Mutating an antibody Fv against a DUF922 domain-containing protein

The target is a DUF922 domain-containing protein from Flavobacteriaceae, possibly just one domain of it. The site is a helical surface where charged side chains lie among aromatic and aliphatic ones.

Target sequence: MPSSKSDYLLSHEQLHFDITELHARKLRKHLSHLSIDQLSKKPKEVLNSFYTKVEKERAAMQLQYDRETKHSLNKEAEAKWQLFVKEELQKLEDYQE

Starting heavy and light variable domains: VH: QVQLVQSGAEVKKPGSSVKVSCKASGGDLDLGPLSWVRQAPGQGLEWMGWIWVFVGRPNYAQKFQGRVIITADESSNTAYMELNSLKSEDTAVYYCAKNDLDDDSDPEDLINAHFDIWGQGTMVTVSS VL: DIVLTQTPLSLPVSLGDQASISCRSSQSYVDDDGDDLIHWYLQKPGQSPKLLIYKASNRHSGVPDRFSGSGSGTDFTLKISRVEAEDLGVYFCSQENATNDVTFGAGTKLELK

A model of the two together, with the target as the first chain:
């Protein structure tokens, strides 16, 4: 029988994917609000700036998650992060795709 | 370089609340965490909490958990600290502070908490 | 809970003296690169604190080279090789933990004899 520790570790790794999805939704939201004036001058530069910022923030969030949870060893921190990311994904549910 | 400009001094009665603002100019507030630090007259520095503006995630010092609310408005490039149920011991200068980060900063720099940019401070006096 | 103990709390000096300020942490913390997350600030009367040293030994931009930081683990030192009038004020050390909670030392007042 699989142990509850195995399921716990899987949920920790799943949250890394959820953090990535959260940032994908944030990127889609930012892109959906760009005006034609913002894009008309240098569209590739504007888009690349958003991608770069979002990727940096995603990587920083992943580092903080592992730092606070001690790579799955701190169960209280894990529970707080699981709830936080779930709530943030729900706020951005319109940007799922 | 980013500059942090805070709202003006306030005088409050015990049991009330205060909300101090911190507006960033010359840079982006959502690059890295922004902290609130207070200093009672003649005393040392006391960290209250921070907010990671891009993510919308606050973190509070244990002493202030339940009394402090740290928020930010990305569109106005402004952070806020609200302290509730004020007591005379909350009389202090309240500072916002952050790292000076730019496009070349690494992700690990975004999670560091050494403060090279400070607001001018906001005096909050709690008296009956 | 991290406790930072600064000694001395008051340091009377003459201009031109060498000054040394100790910060002892109850708990070591290093980042993933092995850097000690100890920082030093100077606060002059009526001003906001200013960063001097970050990650134990790195001078912040514009800080004179008469300031140096050293130490590792739990014991850290700030040194001023030749005290100038502009160096007078209160020195604070700080440490951050894994959740970026920050603790400050009580401060060391550098003042003229």
């Amino acid at each position: 029988m699989p142990s509850s520790k195995s399921d716990y570790l899987l949920s920790h790794e799943q949250l890394h994917f959820d953090i990535t999805e959260l940032h994908a939704r944030k990127l889609r939201k930012h892109l959906s609000h760009l005006s034609i004036d913002q894009l008309s001058k240098k569209p590739k530069e504007v888009l690349n700036s958003f991608y770069t910022k979002v990727e940096k923030e995603r990587a920083a969030m992943q580092l903080q998650y592992d730092r606070e949870t001690k790579h799955s060893l701190n169960k209280e921190a894990e529970a707080k992060w699981q709830l936080f990311v779930k709530e943030e994904l729900q706020k951005l549910e319109d940007y799922q795709e | 370089q980013v500059q942090l400009v805070q709202s003006g001094a306030e005088v409050k009665k015990p049991g009330s609340s205060v909300k101090v603002s911190c507006k960033a100019s010359g840079g982006d507030l959502d690059l890295g965490p922004l902290s609130w630090v207070r200093q009672a007259p003649g005393q040392g520095l006391e960290w209250m909490g921070w907010i990671w503006v891009f993510v919308g995630r606050p973190n509070y010092a244990q002493k202030f958990q339940g009394r402090v609310i740290i928020t930010a408005d990305e569109s106005s490039n402004t952070a806020y600290m609200e302290l509730n149920s004020l007591k005379s011991e909350d009389t202090a200068v309240y500072y916002c502070a952050k790292n000076d980060l730019d496009d070349d900063s690494d992700p690990e720099d975004l999670i560091n908490a050494h403060f090279d940019i400070w607001g001018q401070g906001t005096m909050v006096t709690v008296s009956s | 809970d991290i406790v930072l103990t600064q000694t001395p709390l008051s340091l009377p000096v003459s201009l031109g003296d060498q000054a040394s300020i100790s910060c002892r942490s109850s708990q070591s913390y290093v980042d993933d690169d092995g850097d000690d997350l100890i920082h030093w600030y100077l606060q002059k009367p009526g001003q906001s604190p200013k960063l001097l040293i970050y990650k134990a030994s790195n001078r912040h931009s514009g800080v004179p080279d008469r300031f140096s930081g050293s130490g590792s683990g739990t014991d850290f030192t700030l040194k001023i090789s030749r005290v100038e009038a502009e160096d007078l004020g209160v020195y604070f050390c700080s440490q951050e933990n894994a959740t970026n909670d920050v603790t400050f030392g009580a401060g060391t007042k550098l003042e003229l004899k």

Every structure and binding effect described here is computed rather than measured. Numbering is sequential along each chain, not by an antibody scheme. Binder residues are labelled heavy or light, and the rest belong to the target.

In the starting model, CDR-H2 lays heavy W52, F54, V55 and R57 against the helices. CDR-H1 offers two aspartates to K53, CDR-H3 follows the stretch from K56 to Q64, and the light chain reaches Q64, R67 and E68. Each mutant is compared with the parent sequence, meaning the best design so far.

1. Light D33R: a worse predicted binder. This CDR-L1 aspartate has no steady target contact, and the arginine mutant cannot be placed with confidence. Reversing the charge may disturb the loop or its electrostatics, but the contacts offer no explanation.

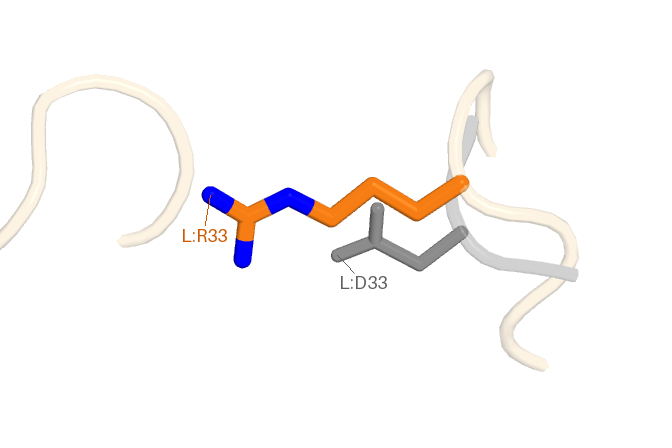
Light D33R, with the old side chain gray and the new one orange; target residues, blue in close-ups, are too distant to appear. Only one of the repeated predictions is pictured each time, with dashes for its possible hydrogen bonds; some don't hold up in repeat predictions, and the text doesn't count them.

2. In silico, heavy D30R should lower affinity for the target. The CDR-H1 aspartate forms a salt bridge with K53 while sitting near the like-charged E57. Arginine might seem to suit E57, but it would also face K53 with a positive charge. Its pose is uncertain, so the cost of losing the bridge is an inference.

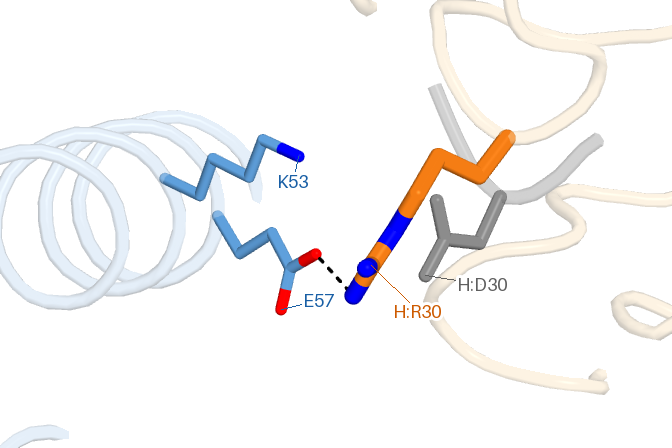
Heavy D30R beside target K53 and E57.

3. Here the binder carries heavy D104A and is predicted to underperform the parent sequence. The CDR-H3 aspartate only grazes K56, and the alanine mutant has no reliable pose. The carboxylate may support the loop's shape or attract the lysine from a distance.

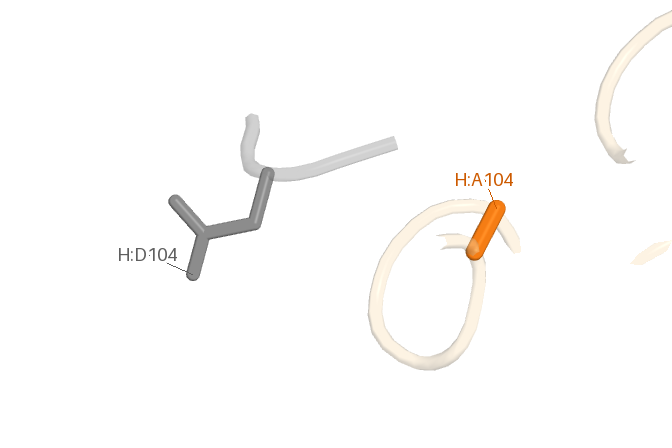
Heavy D104A laid onto the parent's pose, with no target residue near enough to draw.

4. Light Y29F: no appreciable change in predicted binding. Removing the hydroxyl costs this CDR-L1 residue its hydrogen bond to R67, which phenylalanine merely brushes. Heavy N112 picks up a hydrogen bond to R67, perhaps compensating, while heavy F54 loses its packing against V54. The tyrosine stays.

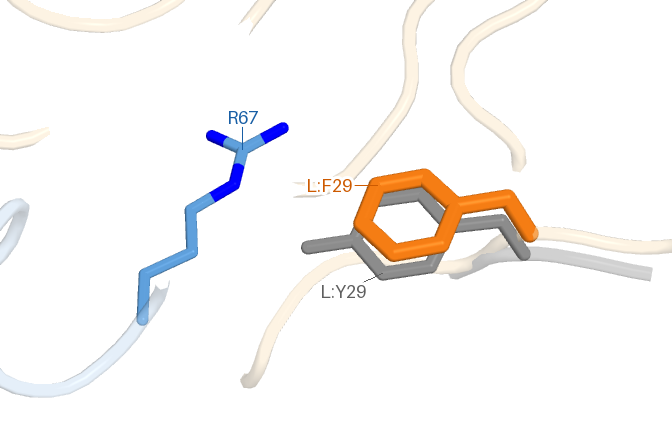
Light Y29F beside target R67.

5. Computation suggests that heavy R57S should sharply lower affinity. This CDR-H2 arginine does two jobs, pairing with E68 and lying against the aromatic W81 and F84. Serine is uncharged and probably too short for either, although the modelling gives no dependable placement to confirm this.

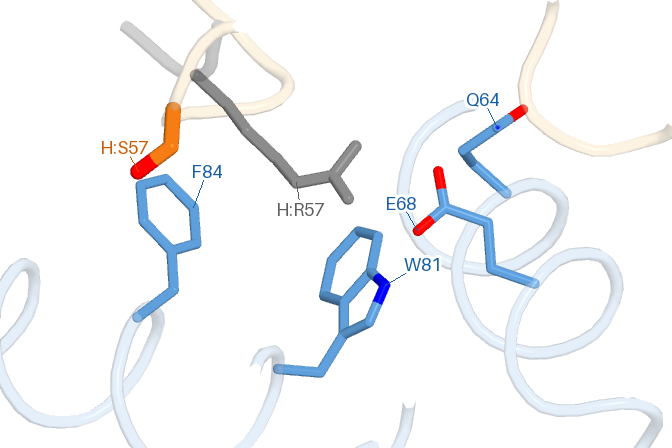
Heavy R57S laid onto the parent's pose, with target Q64, E68, W81 and F84.

6. With heavy D30N, the binder is expected to bind less well than the parent sequence. Asparagine keeps aspartate's size but loses the K53 salt bridge and only skims E57; heavy W52 also loses its hydrogen bond to E57. Together with heavy D30R, this suggests that pairing with K53 is worth more than the nearby repulsion costs.

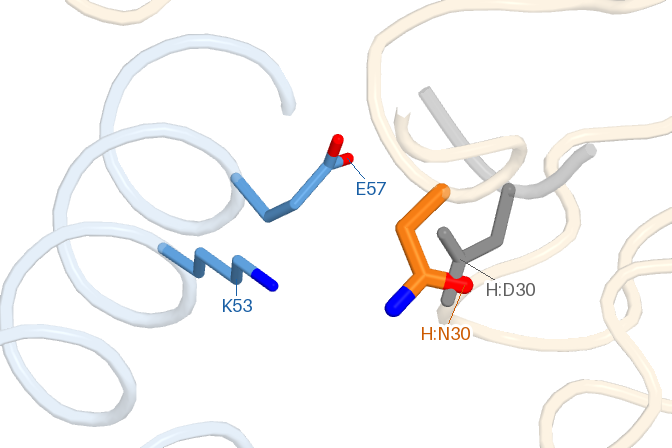
Heavy D30N beside target K53 and E57.

7. Light T99S: much the same predicted binding. Threonine and serine both rest against E68 from CDR-L3, so the methyl group appears dispensable. The mutation is not carried forward.

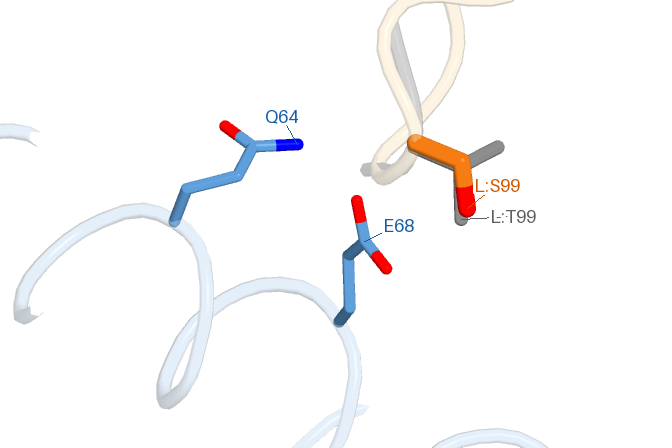
Light T99S with target Q64 and E68.

8. In the model, heavy S105T should weaken binding. The CDR-H3 serine makes a backbone hydrogen bond with K56, and the threonine mutant yields no trustworthy pose. Threonine branches close to the backbone and may suit this loop less well, but the contacts do not establish that.

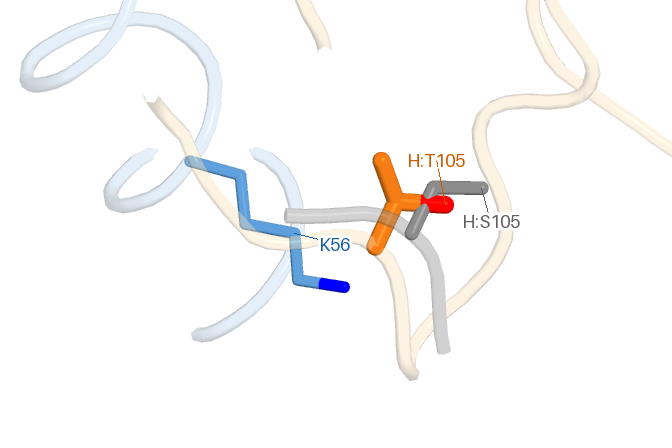
Heavy S105T beside target K56.

9. The binder carrying heavy P58T is predicted to outperform the parent sequence by a wide margin, and it becomes the new parent. Neither residue holds a steady target contact. Elsewhere, heavy N112 gains a hydrogen bond to R67 and heavy S105 loses its backbone bond with K56, an exchange that hardly explains so large a gain. Proline restricts the backbone, so replacing it may let CDR-H2, including the adjacent heavy R57, settle more favorably.

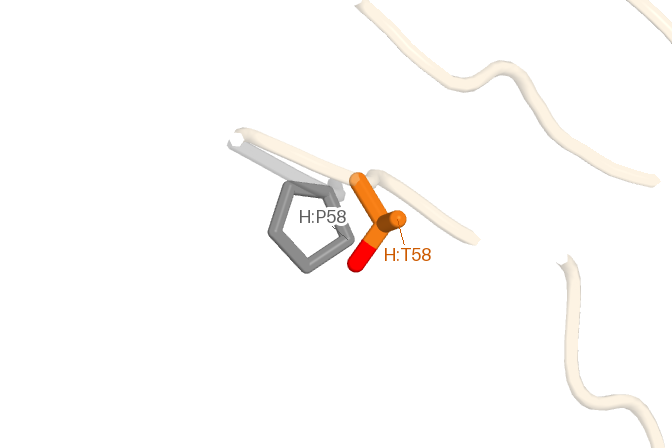
Heavy P58T, with no target residue close enough to show.

10. Heavy F54Q: a far worse predicted binder. The phenylalanine nestles among H23, K26, K53, V54 and E57; remember that even charged side chains offer nonpolar stems to a ring. Glutamine keeps the backbone hydrogen bond with K26 but packs against E57 alone. Heavy W52 also loses contact with M61, and heavy P107 with A60. A new salt bridge from light E96 to R67 apparently cannot make up for the lost packing.

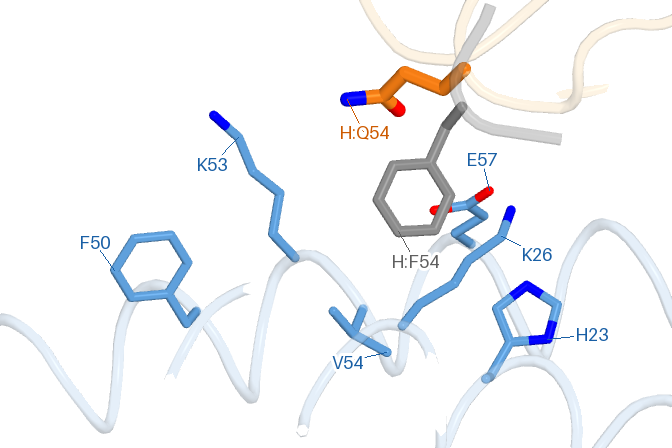
Heavy F54Q among target H23, K26, F50, K53, V54 and E57.

11. In silico, heavy D102N should leave affinity about where it is. The CDR-H3 backbone hydrogen bond with K56 survives, suggesting that it does not need the charge. Heavy S105 regains its bond with K56, while R67 trades contacts with heavy I111 and N112 for a salt bridge with light E96 and a backbone hydrogen bond with light N97. The parent sequence is retained.

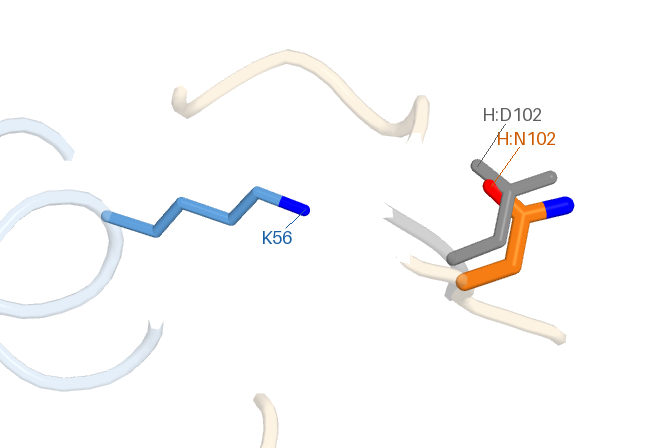
Heavy D102N beside target K56.

12. This mutant carries heavy F54R and falls far short of the parent sequence in predicted binding. No convincing pose emerges. Arginine probably fits poorly where the ring packed, and it would bring positive charge close to K26 and K53.

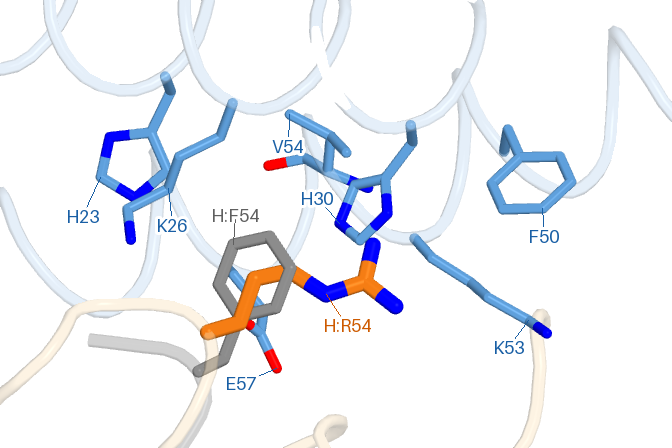
Heavy F54R among target H23, K26, H30, F50, K53, V54 and E57.

13. Light H60A: essentially no change in computed binding. This CDR-L2 position has no steady target contact with either side chain. Heavy S105 gains a backbone bond with K56 and heavy I111 meets L63, without evident benefit, and the histidine stays.

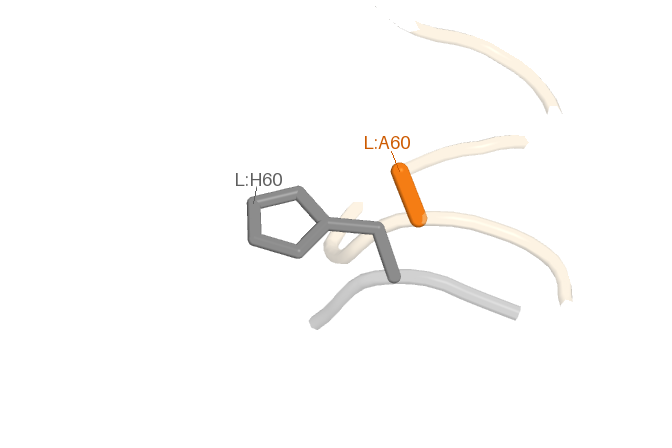
Light H60A, with no target residue within drawing distance.

14. By prediction, light E96D should not noticeably alter affinity. The CDR-L3 glutamate just reaches R67, and the shorter aspartate makes no lasting contact. So marginal a touch seems to contribute little, and the parent sequence stands.

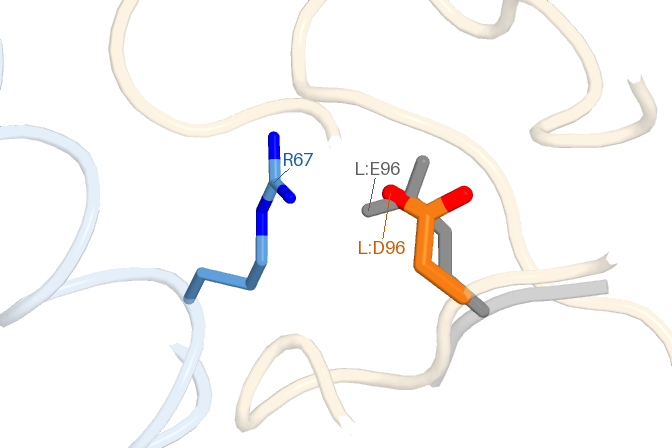
Light E96D with target R67.

15. Carrying heavy F54N, the binder is expected to bind far less well than the parent sequence. Asparagine keeps the backbone bond with K26 and both touches and hydrogen-bonds to E57, but gives up the ring's packing against H23, K26, K53 and V54. Heavy G32 and W52 lose their hydrogen bonds with E57, and heavy W52 leaves M61. New contacts from heavy I111 to L63 and R67, and from light D32 to H71, do not rescue it. As with glutamine and arginine, a polar group seems a poor substitute for the ring.

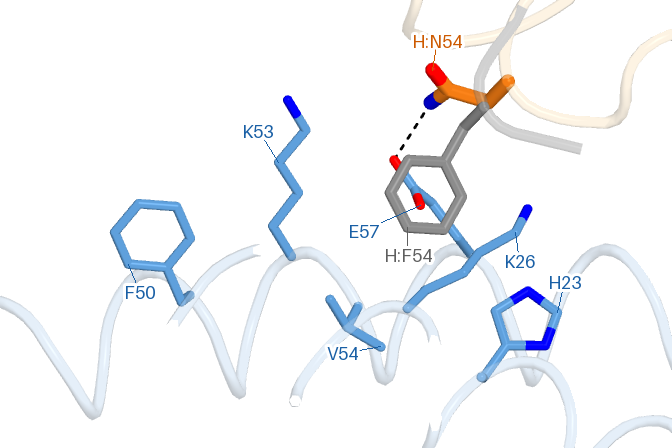
Heavy F54N among target H23, K26, F50, K53, V54 and E57.

16. Heavy P33F: a better predicted binder, and the new parent sequence. The CDR-H1 proline has no steady target contact, and phenylalanine only grazes Q64. K56 gains a backbone bond with heavy S105 and packing from heavy P107. Against that, E57 loses its backbone bond with heavy G32 and again lies near the like-charged heavy D30, while R67 loses heavy N112 and light A98. These mixed changes do not explain the gain, which may come from altered loop shape or packing within the antibody.

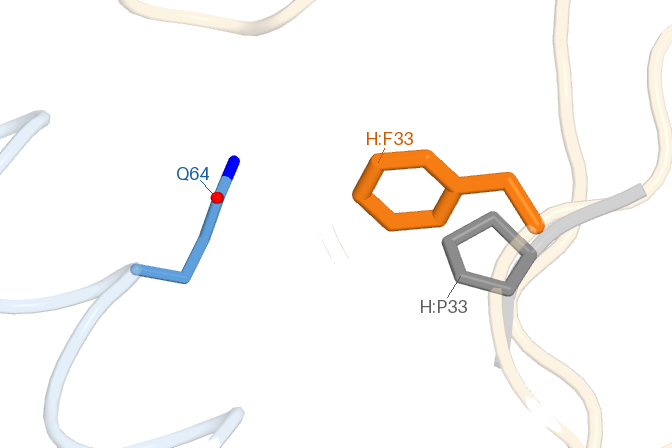
Heavy P33F beside target Q64.

The best design overall carries heavy P58T and heavy P33F: VH: QVQLVQSGAEVKKPGSSVKVSCKASGGDLDLGFLSWVRQAPGQGLEWMGWIWVFVGRTNYAQKFQGRVIITADESSNTAYMELNSLKSEDTAVYYCAKNDLDDDSDPEDLINAHFDIWGQGTMVTVSS VL: DIVLTQTPLSLPVSLGDQASISCRSSQSYVDDDGDDLIHWYLQKPGQSPKLLIYKASNRHSGVPDRFSGSGSGTDFTLKISRVEAEDLGVYFCSQENATNDVTFGAGTKLELK

It is predicted to bind far better than the starting design, with moderate confidence in the modelled interface.

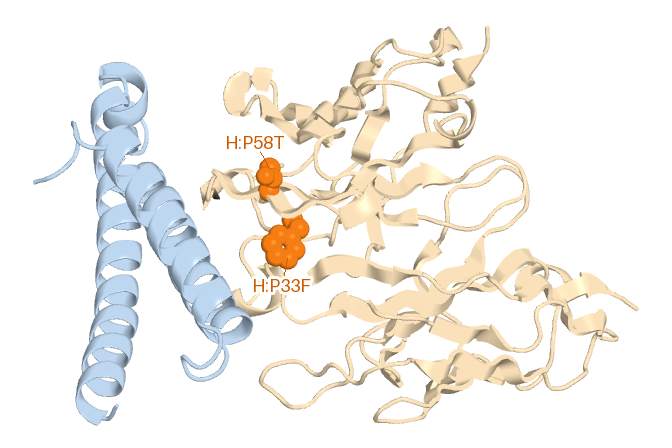
The final complex, with the target pale blue, the binder pale orange, and the side chains of heavy P58T and P33F as orange spheres.

The predictions favor a binder anchored by CDR-H2. They call for an aromatic ring at heavy 54, among H23, K26, K53, V54 and E57, and a long, positive side chain at heavy 57, pairing with E68 beside W81 and F84. An acid at heavy 30 is preferred opposite K53. Heavy W52, V55, P107, L110 and I111 supply further modelled packing, though none was mutated. Threonine at heavy 58 and phenylalanine at heavy 33 are favored over proline, probably for indirect reasons.

The predictions argue against polar or positive replacements for heavy F54, a small neutral residue at heavy 57, and removing the acid at heavy 30. They also favor keeping heavy D104, heavy S105 and light D33, despite their limited or absent contact with the target.